Scientist: The surface this nanobody covers on SdhE, an FAD assembly factor from Oceanospirillaceae, is a largely hydrophobic patch of helices and loops with a few charged residues.

The target sequence is: MYSETDIKRLGWHCRRGMLELDVLLAPFLDQRFRSLPYEDQQRFEKLIECEDQDIFAWVMRNSEPEDPELQRIVNVILDDGQV

The starting nanobody, numbered sequentially, is: QVQLQESGGGLVQAGGSLRVSCAASGRPLFLYATAWFRQAPGKEREFLAAMRVRAPPEYGDSVRGRFTISRDYAKNSVDLQLDGLRPEDTAVYYCAASRNRELVSPPSNYTYWGQGTQVTVSS

Co-folded model of the target and the binder:
Amino acid sequence: MYSETDIKRLGWHCRRGMLELDVLLAPFLDQRFRSLPYEDQQRFEKLIECEDQDIFAWVMRNSEPEDPELQRIVNVILDDGQV
Amino acid sequence: QVQLQESGGGLVQAGGSLRVSCAASGRPLFLYATAWFRQAPGKEREFLAAMRVRAPPEYGDSVRGRFTISRDYAKNSVDLQLDGLRPEDTAVYYCAASRNRELVSPPSNYTYWGQGTQVTVSS
């Protein structure tokens, strides 16, 4: 289970210097992360460890991640249907 | 679901300037093609400008050089600066967004629309 300390740590990682990702990932963490199933919370943590260029390409639907776990969390972030 | 709200319309004298703003809620606008259209009474909607991520904006021929589209990430908005206004620019100005970023000029490409903001240019 993610503590508030864990969520603050994740918040630091969501500040990436790529403005598009900052305005996508930081509000998602603040507004939607706590209500996610634990498995999707873990997928989010895995996603933010990826390189900015890859994350950007995935959220723009220019490519798909090979990893099904990353595919899942990208869909969750973009679809808004899980919360 | 993204919701769009235009603001900044009003009455301005010919030759004047105005800035209209399209603010979005629900989702970041950079995920979408975002465009401005206008519609005068008895006319079809006219494409004015579209903002794309990491690509130059596109402008309609009638407004090229007079109108400037821009993005504000912090406000989650796409704005249109209207310069050199003329009475024929009088219209309702609409903001629109689409997940289809390939085709930016047809109004049929756009799924999400604001309510519009009236711009009236007096002589």
């Amino acid at each position: 289970m993610y503590s508030e300390t864990d969520i603050k740590r994740l918040g630091w990682h969501c500040r990436r210097g790529m403005l598009e990702l900052d305005v996508l990932l930081a509000p998602f963490l603040d507004q939607r992360f706590r209500s996610l199933p634990y498995e999707d919370q873990q997928r989010f943590e895995k996603l933010i460890e990826c390189e900015d260029q890859d994350i950007f390409a995935w959220v723009m639907r220019n490519s798909e991640p090979e990893d099904p776990e990353l595919q899942r969390i990208v869909n969750v972030i973009l679809d808004d249907g899980q919360v | 679901q993204v919701q769009l709200q235009e603001s900044g319309g009003g009455l301005v004298q010919a030759g004047g300037s105005l800035r209209v703003s399209c603010a979005a809620s629900g989702r970041p606008l950079f995920l979408y093609a975002t465009a401005w259209f206008r519609q005068a009474p008895g006319k079809e909607r006219e494409f004015l400008a579209a903002m794309r991520v990491r690509a130059p904006p596109e402008y309609g021929d009638s407004v090229r050089g007079r109108f400037t589209i821009s993005r504000d990430y912090a406000k989650n908005s796409v704005d249109l600066q209207l310069d050199g206004l003329r009475p024929e620019d009088t219209a309702v100005y609409y903001c629109a967004a689409s997940r289809n970023r390939e085709l930016v000029s047809p109004p049929s490409n756009y799924t999400y629309w604001g309510q519009g903001t009236q711009v009236t240019v007096s002589s």

Colleague: The structures are computed rather than measured, as is every verdict on binding. Each design mutates the current lead, initially that nanobody.

Scientist: Its CDR1 residue Phe30 rests against the target's Glu20, Val23, Leu24 and Met60. How does Phe30Gly affect binding?

Colleague: Predicted binding drops sharply, and no reliable pose emerges. Removing the ring probably leaves that hydrophobic surface uncovered.

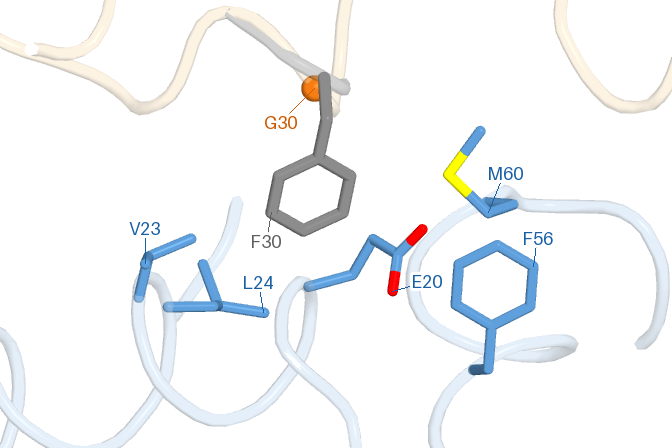
Phe30Gly is overlaid on the earlier pose near Glu20, Val23, Leu24 and Met60, with the old side chain gray, the new residue orange and target residues blue. The close-ups each come from a single predicted structure, whose polar contacts are dashed; the text goes by what most predictions agree on, which may be fewer bonds.

Scientist: Does Phe30Tyr, at that same position, undermine the current lead?

Colleague: Yes, predicted binding falls, and the pose is uncertain. The ring remains, but its added hydroxyl may suit these greasy surroundings poorly.

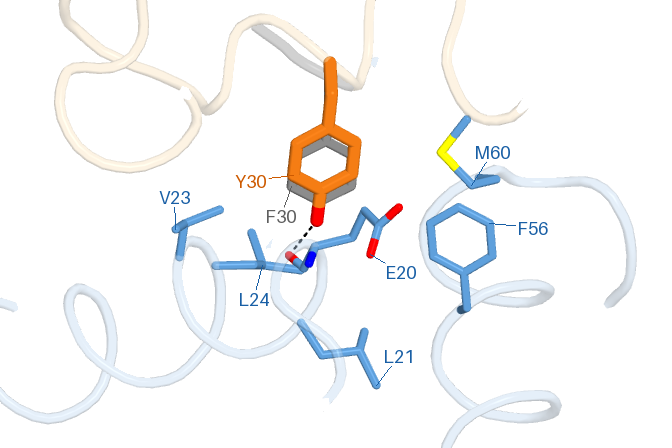
Phe30Tyr is shown with the target's Glu20, Val23, Leu24 and Met60.

Scientist: Pro28 in CDR1 touches the target's Val23 and Leu24, while Arg101 in CDR3 touches Met60 and hydrogen-bonds to its backbone. Is Pro28Phe/Arg101Phe beneficial?

Colleague: No, it is predicted to be very detrimental, with no dependable pose. Losing proline's rigidity could matter, but this pair cannot separate the two mutations.

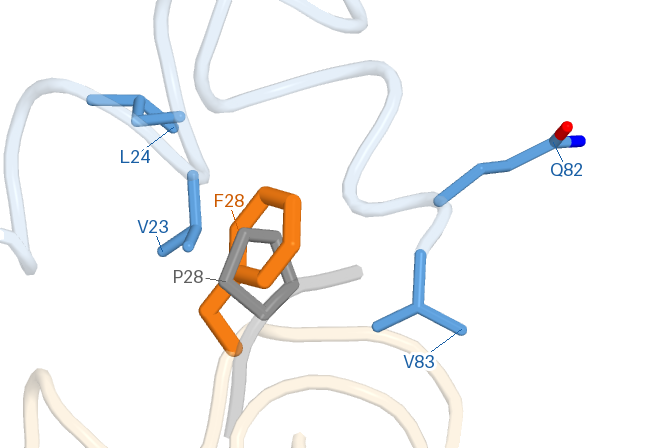
Pro28Phe is shown with the target's Val23, Leu24, Gln82 and Val83.

Scientist: Ala55 in CDR2 has no steady target contact. What is the net effect of Ala55Glu?

Colleague: A predicted gain, making this the current lead. Glu55 has no steady partner either, and the binder's Val53 loses contact with the target's Phe56, so contacts don't explain it.

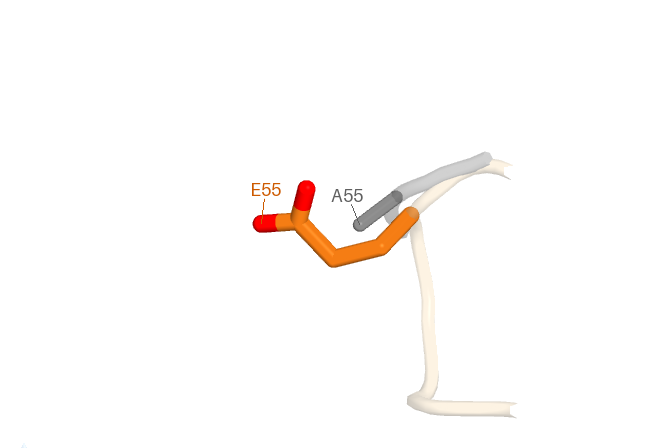
Ala55Glu is shown, with no target residue close enough to draw.

Scientist: Arg101 now also hydrogen-bonds to the target's Asn62, and Pro106 in CDR3 makes no lasting contact. Would Arg101Phe/Pro106Ser lose grip?

Colleague: No, the modelled grip tightens, and both mutations join the current lead. Phe101 lies against Met60 without the hydrogen bonds, Ser106 stays clear, and the binder's Phe30 and Val53 both gain contact with Phe56. An aromatic ring plausibly suits methionine, though neither mutation can take sole credit.

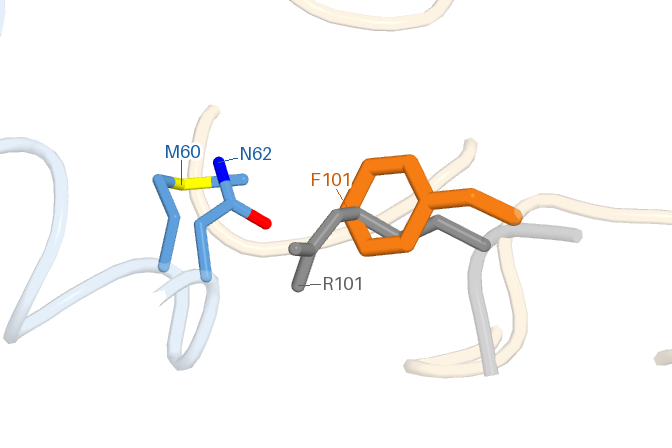
Arg101Phe is shown with the target's Met60 and Asn62.

Scientist: Leu31 in CDR1 touches the target's Val59 and Leu78. Arg54 in CDR2 forms a salt bridge with Glu20 and leans on Phe56. Any benefit from Leu31His/Arg54Tyr?

Colleague: None, it is a severe predicted liability, and the pose becomes unreliable. The pair removes both a hydrophobic side chain and a complementary charge, and either could be responsible.

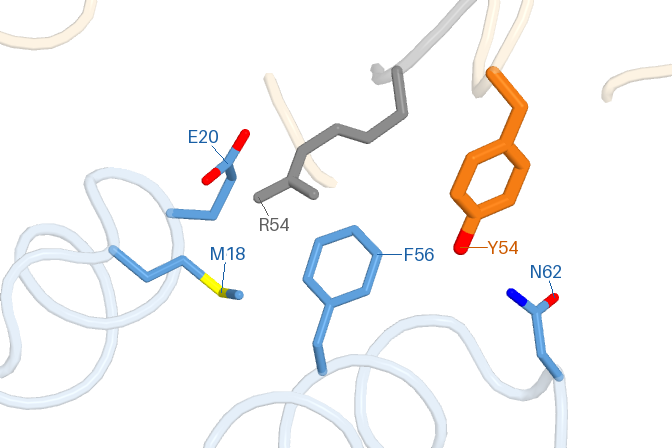
Arg54Tyr is overlaid on the earlier pose near the target's Met18, Glu20 and Phe56.

Scientist: Thr34 in CDR1 has no steady contact. What impact does Thr34Ile have?

Colleague: Predicted binding is about the same, so the current lead stands. Ile34 also stays off the target, which may be why. The binder's Arg99 gains a hydrogen bond to Val59's backbone, while its Arg27 stops packing against Asp79.

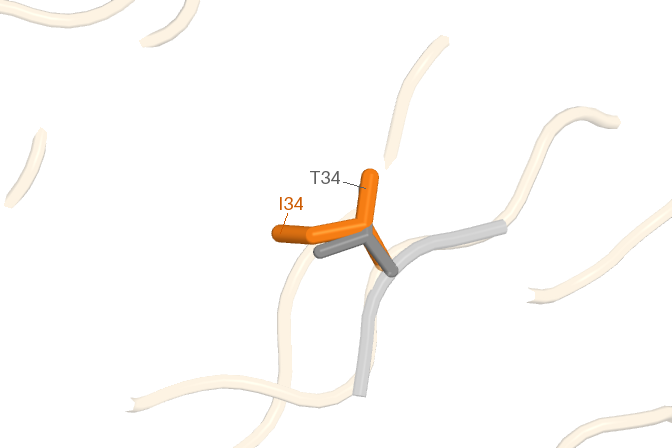
Thr34Ile is shown, with no target residue within drawing range.

Scientist: Does Leu31Pro, replacing the side chain against the target's Val59 and Leu78, undermine the current lead?

Colleague: Yes, badly, in the prediction. Pro31 keeps only Leu78. The binder's Phe30 picks up Val59, but it and Pro28 lose Val23, and Val53 loses Glu20. Proline probably both shortens the reach and distorts the loop.

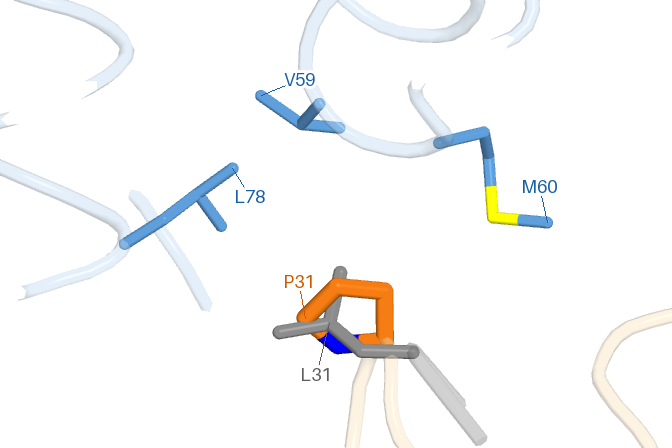
Leu31Pro is shown with the target's Val59, Met60 and Leu78.

Scientist: Pro28 still sits on the target's Val23 and Leu24. Can Pro28Ile be considered beneficial?

Colleague: No, it is computed to be strongly detrimental. Ile28 holds only Leu24, and the binder's Phe30 loses Phe56, although Arg54 gains Met18. Hydrophobicity alone seems insufficient, perhaps because proline also shapes CDR1.

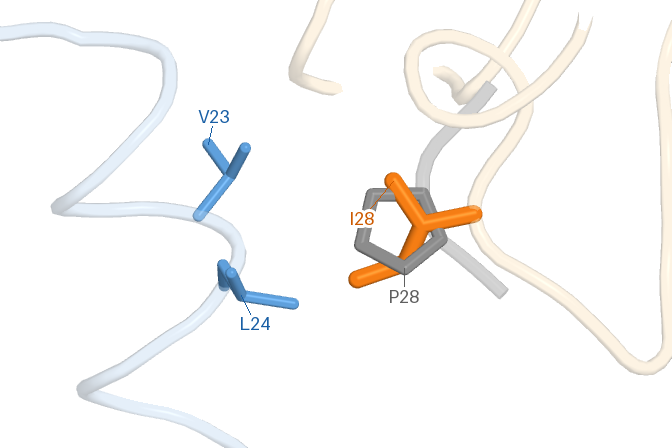
Pro28Ile is shown with the target's Val23 and Leu24.

Scientist: Phe30 now touches the target's Phe56 alongside its original partners. What is the net effect of Phe30Tyr in this setting?

Colleague: A predicted loss. Tyr30 hydrogen-bonds to Glu20's backbone but gives up Leu24, and the binder's Pro28 loses Val23. The new bond apparently cannot repay the disturbed packing.

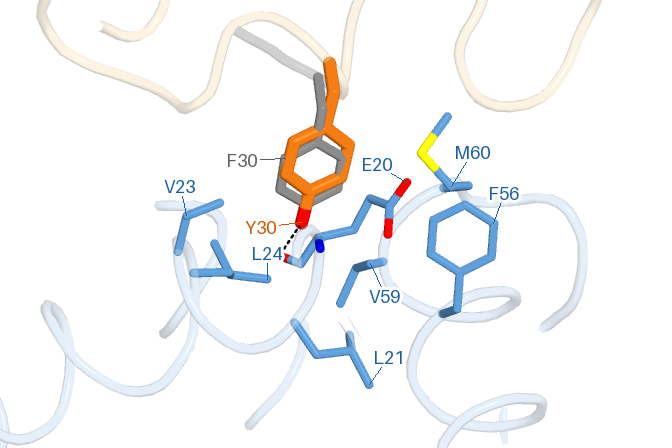
Phe30Tyr is shown with the target's Glu20, Val23, Leu24, Phe56 and Met60.

Scientist: Glu102 in CDR3 has no stable partner on the target. Would Glu102Asp loosen the grip?

Colleague: No, the expected grip barely changes, and the current lead stays. Asp102 keeps the charge and likewise makes no steady contact, so the interface probably notices little.

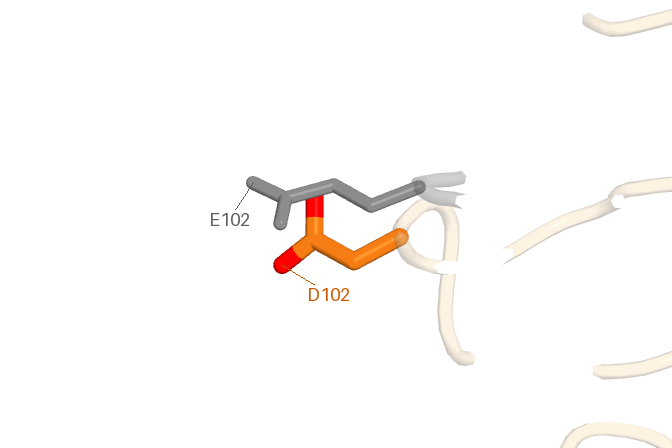
Glu102Asp is shown, with no target residue near enough to draw.

Scientist: Any benefit from Pro28Asp, at the position facing the target's Val23 and Leu24?

Colleague: None, predicted binding falls steeply, without a trustworthy pose. Aspartate lacks proline's ring and would put a charge against hydrocarbon, both likely costs.

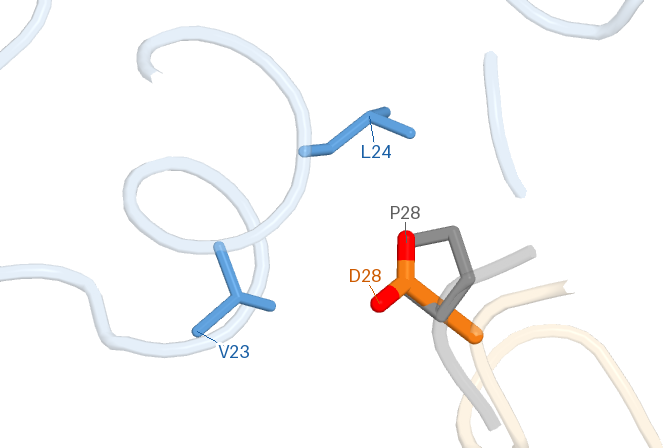
Pro28Asp is shown with the target's Val23 and Leu24.

Scientist: Arg27 in CDR1 touches and forms a salt bridge with the target's Asp79, hydrogen-bonds to Leu78's backbone, and lies near the positively charged Arg32. How does Arg27Tyr affect binding?

Colleague: Predicted binding increases, and this becomes the current lead. Tyr27 hydrogen-bonds to Asp79 and packs against it and Val83. Added packing and relief from charge repulsion may outweigh the lost salt bridge.

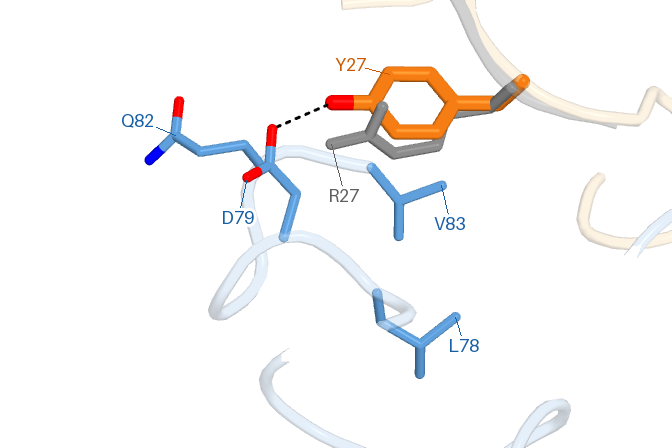
Arg27Tyr is shown with the target's Leu78, Asp79, Gln82 and Val83.

Scientist: Tyr32 in CDR1 rests on the target's Val83, and Tyr112 in CDR3 just grazes Gln82 and Val83. Does Tyr32Val/Tyr112Arg undermine the current lead?

Colleague: Yes, the predicted loss is large. Both new residues touch Val83, and hydrogen bonds form from the binder's Val2 to Gln82 and from Tyr27 to Leu78's backbone. Yet Pro28 loses Val23 and Phe30 loses Phe56. Central packing may count for more than bonds at the edge, though neither mutation is isolated.

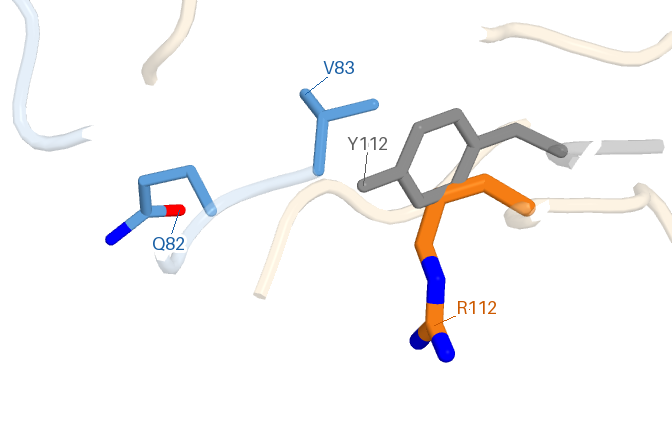
Tyr112Arg is shown with the target's Gln82 and Val83.

Scientist: Arg99 in CDR3 touches the target's Val83 and sits near the like charge of Arg61. Is Arg99Lys beneficial?

Colleague: No, it is predicted to be detrimental. Lys99 holds no steady contact, although the binder's Tyr27 gains Leu78. Arginine's longer, flat-tipped side chain may offer packing that charge alone cannot replace.

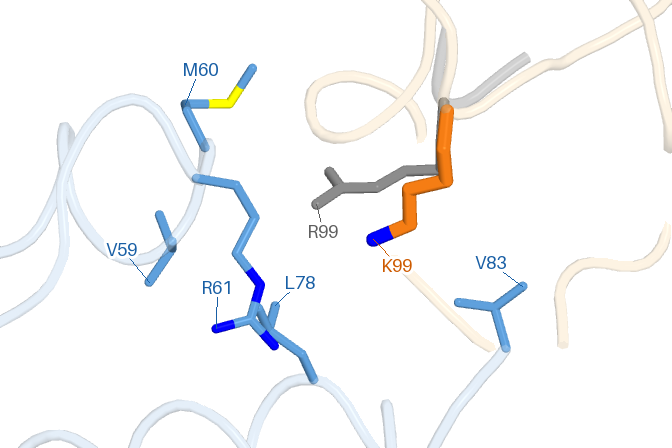
Arg99Lys is shown with the target's Val59, Arg61 and Val83.

Scientist: Phe30 still spans the target's Glu20, Val23, Leu24, Phe56 and Met60. What is the net effect of Phe30Ser?

Colleague: A large predicted loss, with no settled pose. Small, polar serine presumably cannot cover that surface.

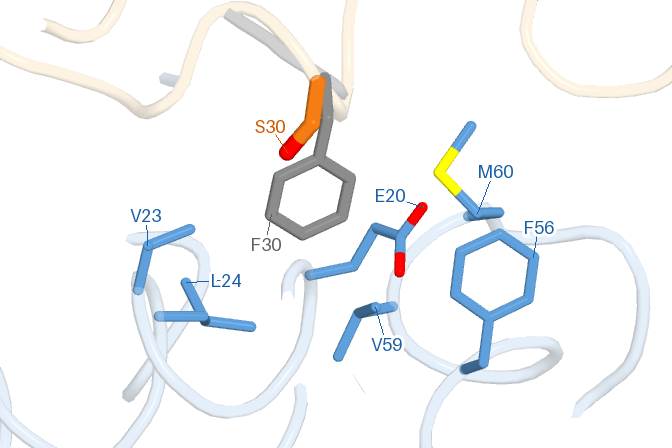
Phe30Ser is overlaid on the earlier pose near the target's Val23, Leu24, Phe56 and Met60.

Scientist: Would Phe30Val, against that same surface, lose grip?

Colleague: Yes, the modelled grip loosens greatly, and the pose is again uncertain. Valine is hydrophobic but probably too short. With glycine and serine also far behind and tyrosine less so, ring size seems to matter.

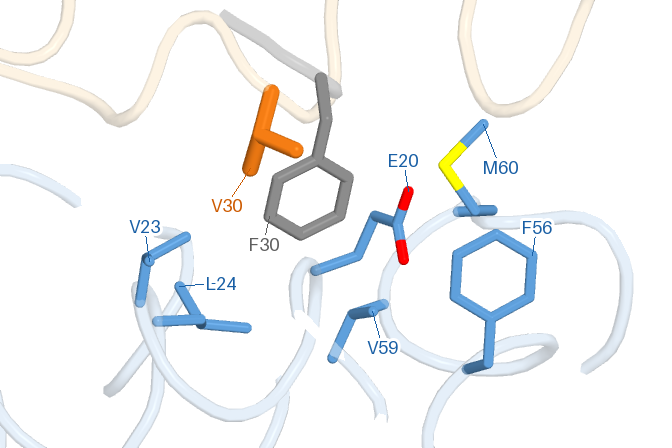
Phe30Val is shown with the target's Val23, Leu24, Phe56 and Met60.

Scientist: Leu31 still meets the target's Val59 and Leu78. Any benefit from Leu31Ser?

Colleague: None, it is a major predicted liability, leaving no credible pose. Like proline, serine probably lacks the hydrophobic reach to join both partners.

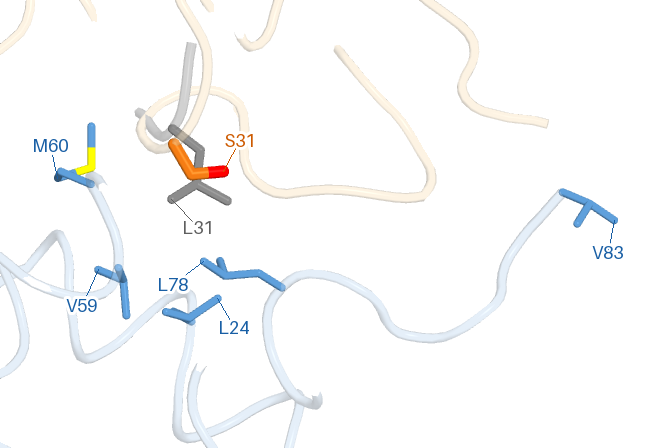
Leu31Ser is shown with the target's Val59, Met60 and Leu78.

Scientist: Which design comes out best overall?

Colleague: The one carrying Arg27Tyr/Ala55Glu/Arg101Phe/Pro106Ser. It is predicted to bind far better than the starting nanobody, with a confidently modelled interface.

Its sequence is: QVQLQESGGGLVQAGGSLRVSCAASGYPLFLYATAWFRQAPGKEREFLAAMRVREPPEYGDSVRGRFTISRDYAKNSVDLQLDGLRPEDTAVYYCAASRNFELVSSPSNYTYWGQGTQVTVSS

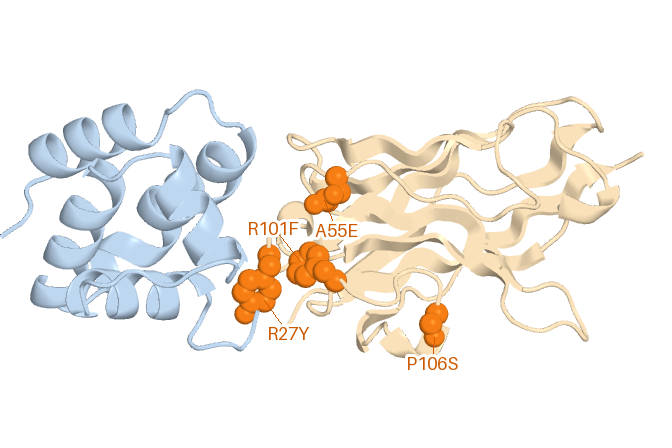
The final complex shows the target in pale blue, the binder in pale orange, and side chains that differ from the start as orange spheres.

Scientist: So what does this target want from a binder?

Colleague: The predictions favor close hydrophobic packing from CDR1: rigid Pro28 on the target's Val23 and Leu24, aromatic Phe30 reaching across to Phe56 and Met60, and Leu31 spanning Val59 and Leu78. At the edge, they favor tyrosine at binder position 27, for Asp79 and Val83, and arginine over lysine at 99. Glu55 helps for reasons the contacts leave unclear, and Phe101, on Met60, helps as part of a pair with Ser106.

The modelled interface also uses the binder's Val53 on Phe56 and Met60, Tyr32 on Val83, and Arg54 and framework Tyr73 as polar partners for Glu20, though none is tested alone. Binder positions 34 and 102 tolerate the mutations tried. The predictions argue against shrinking positions 30 or 31, adding polarity there, replacing Pro28, or trading central packing for extra hydrogen bonds.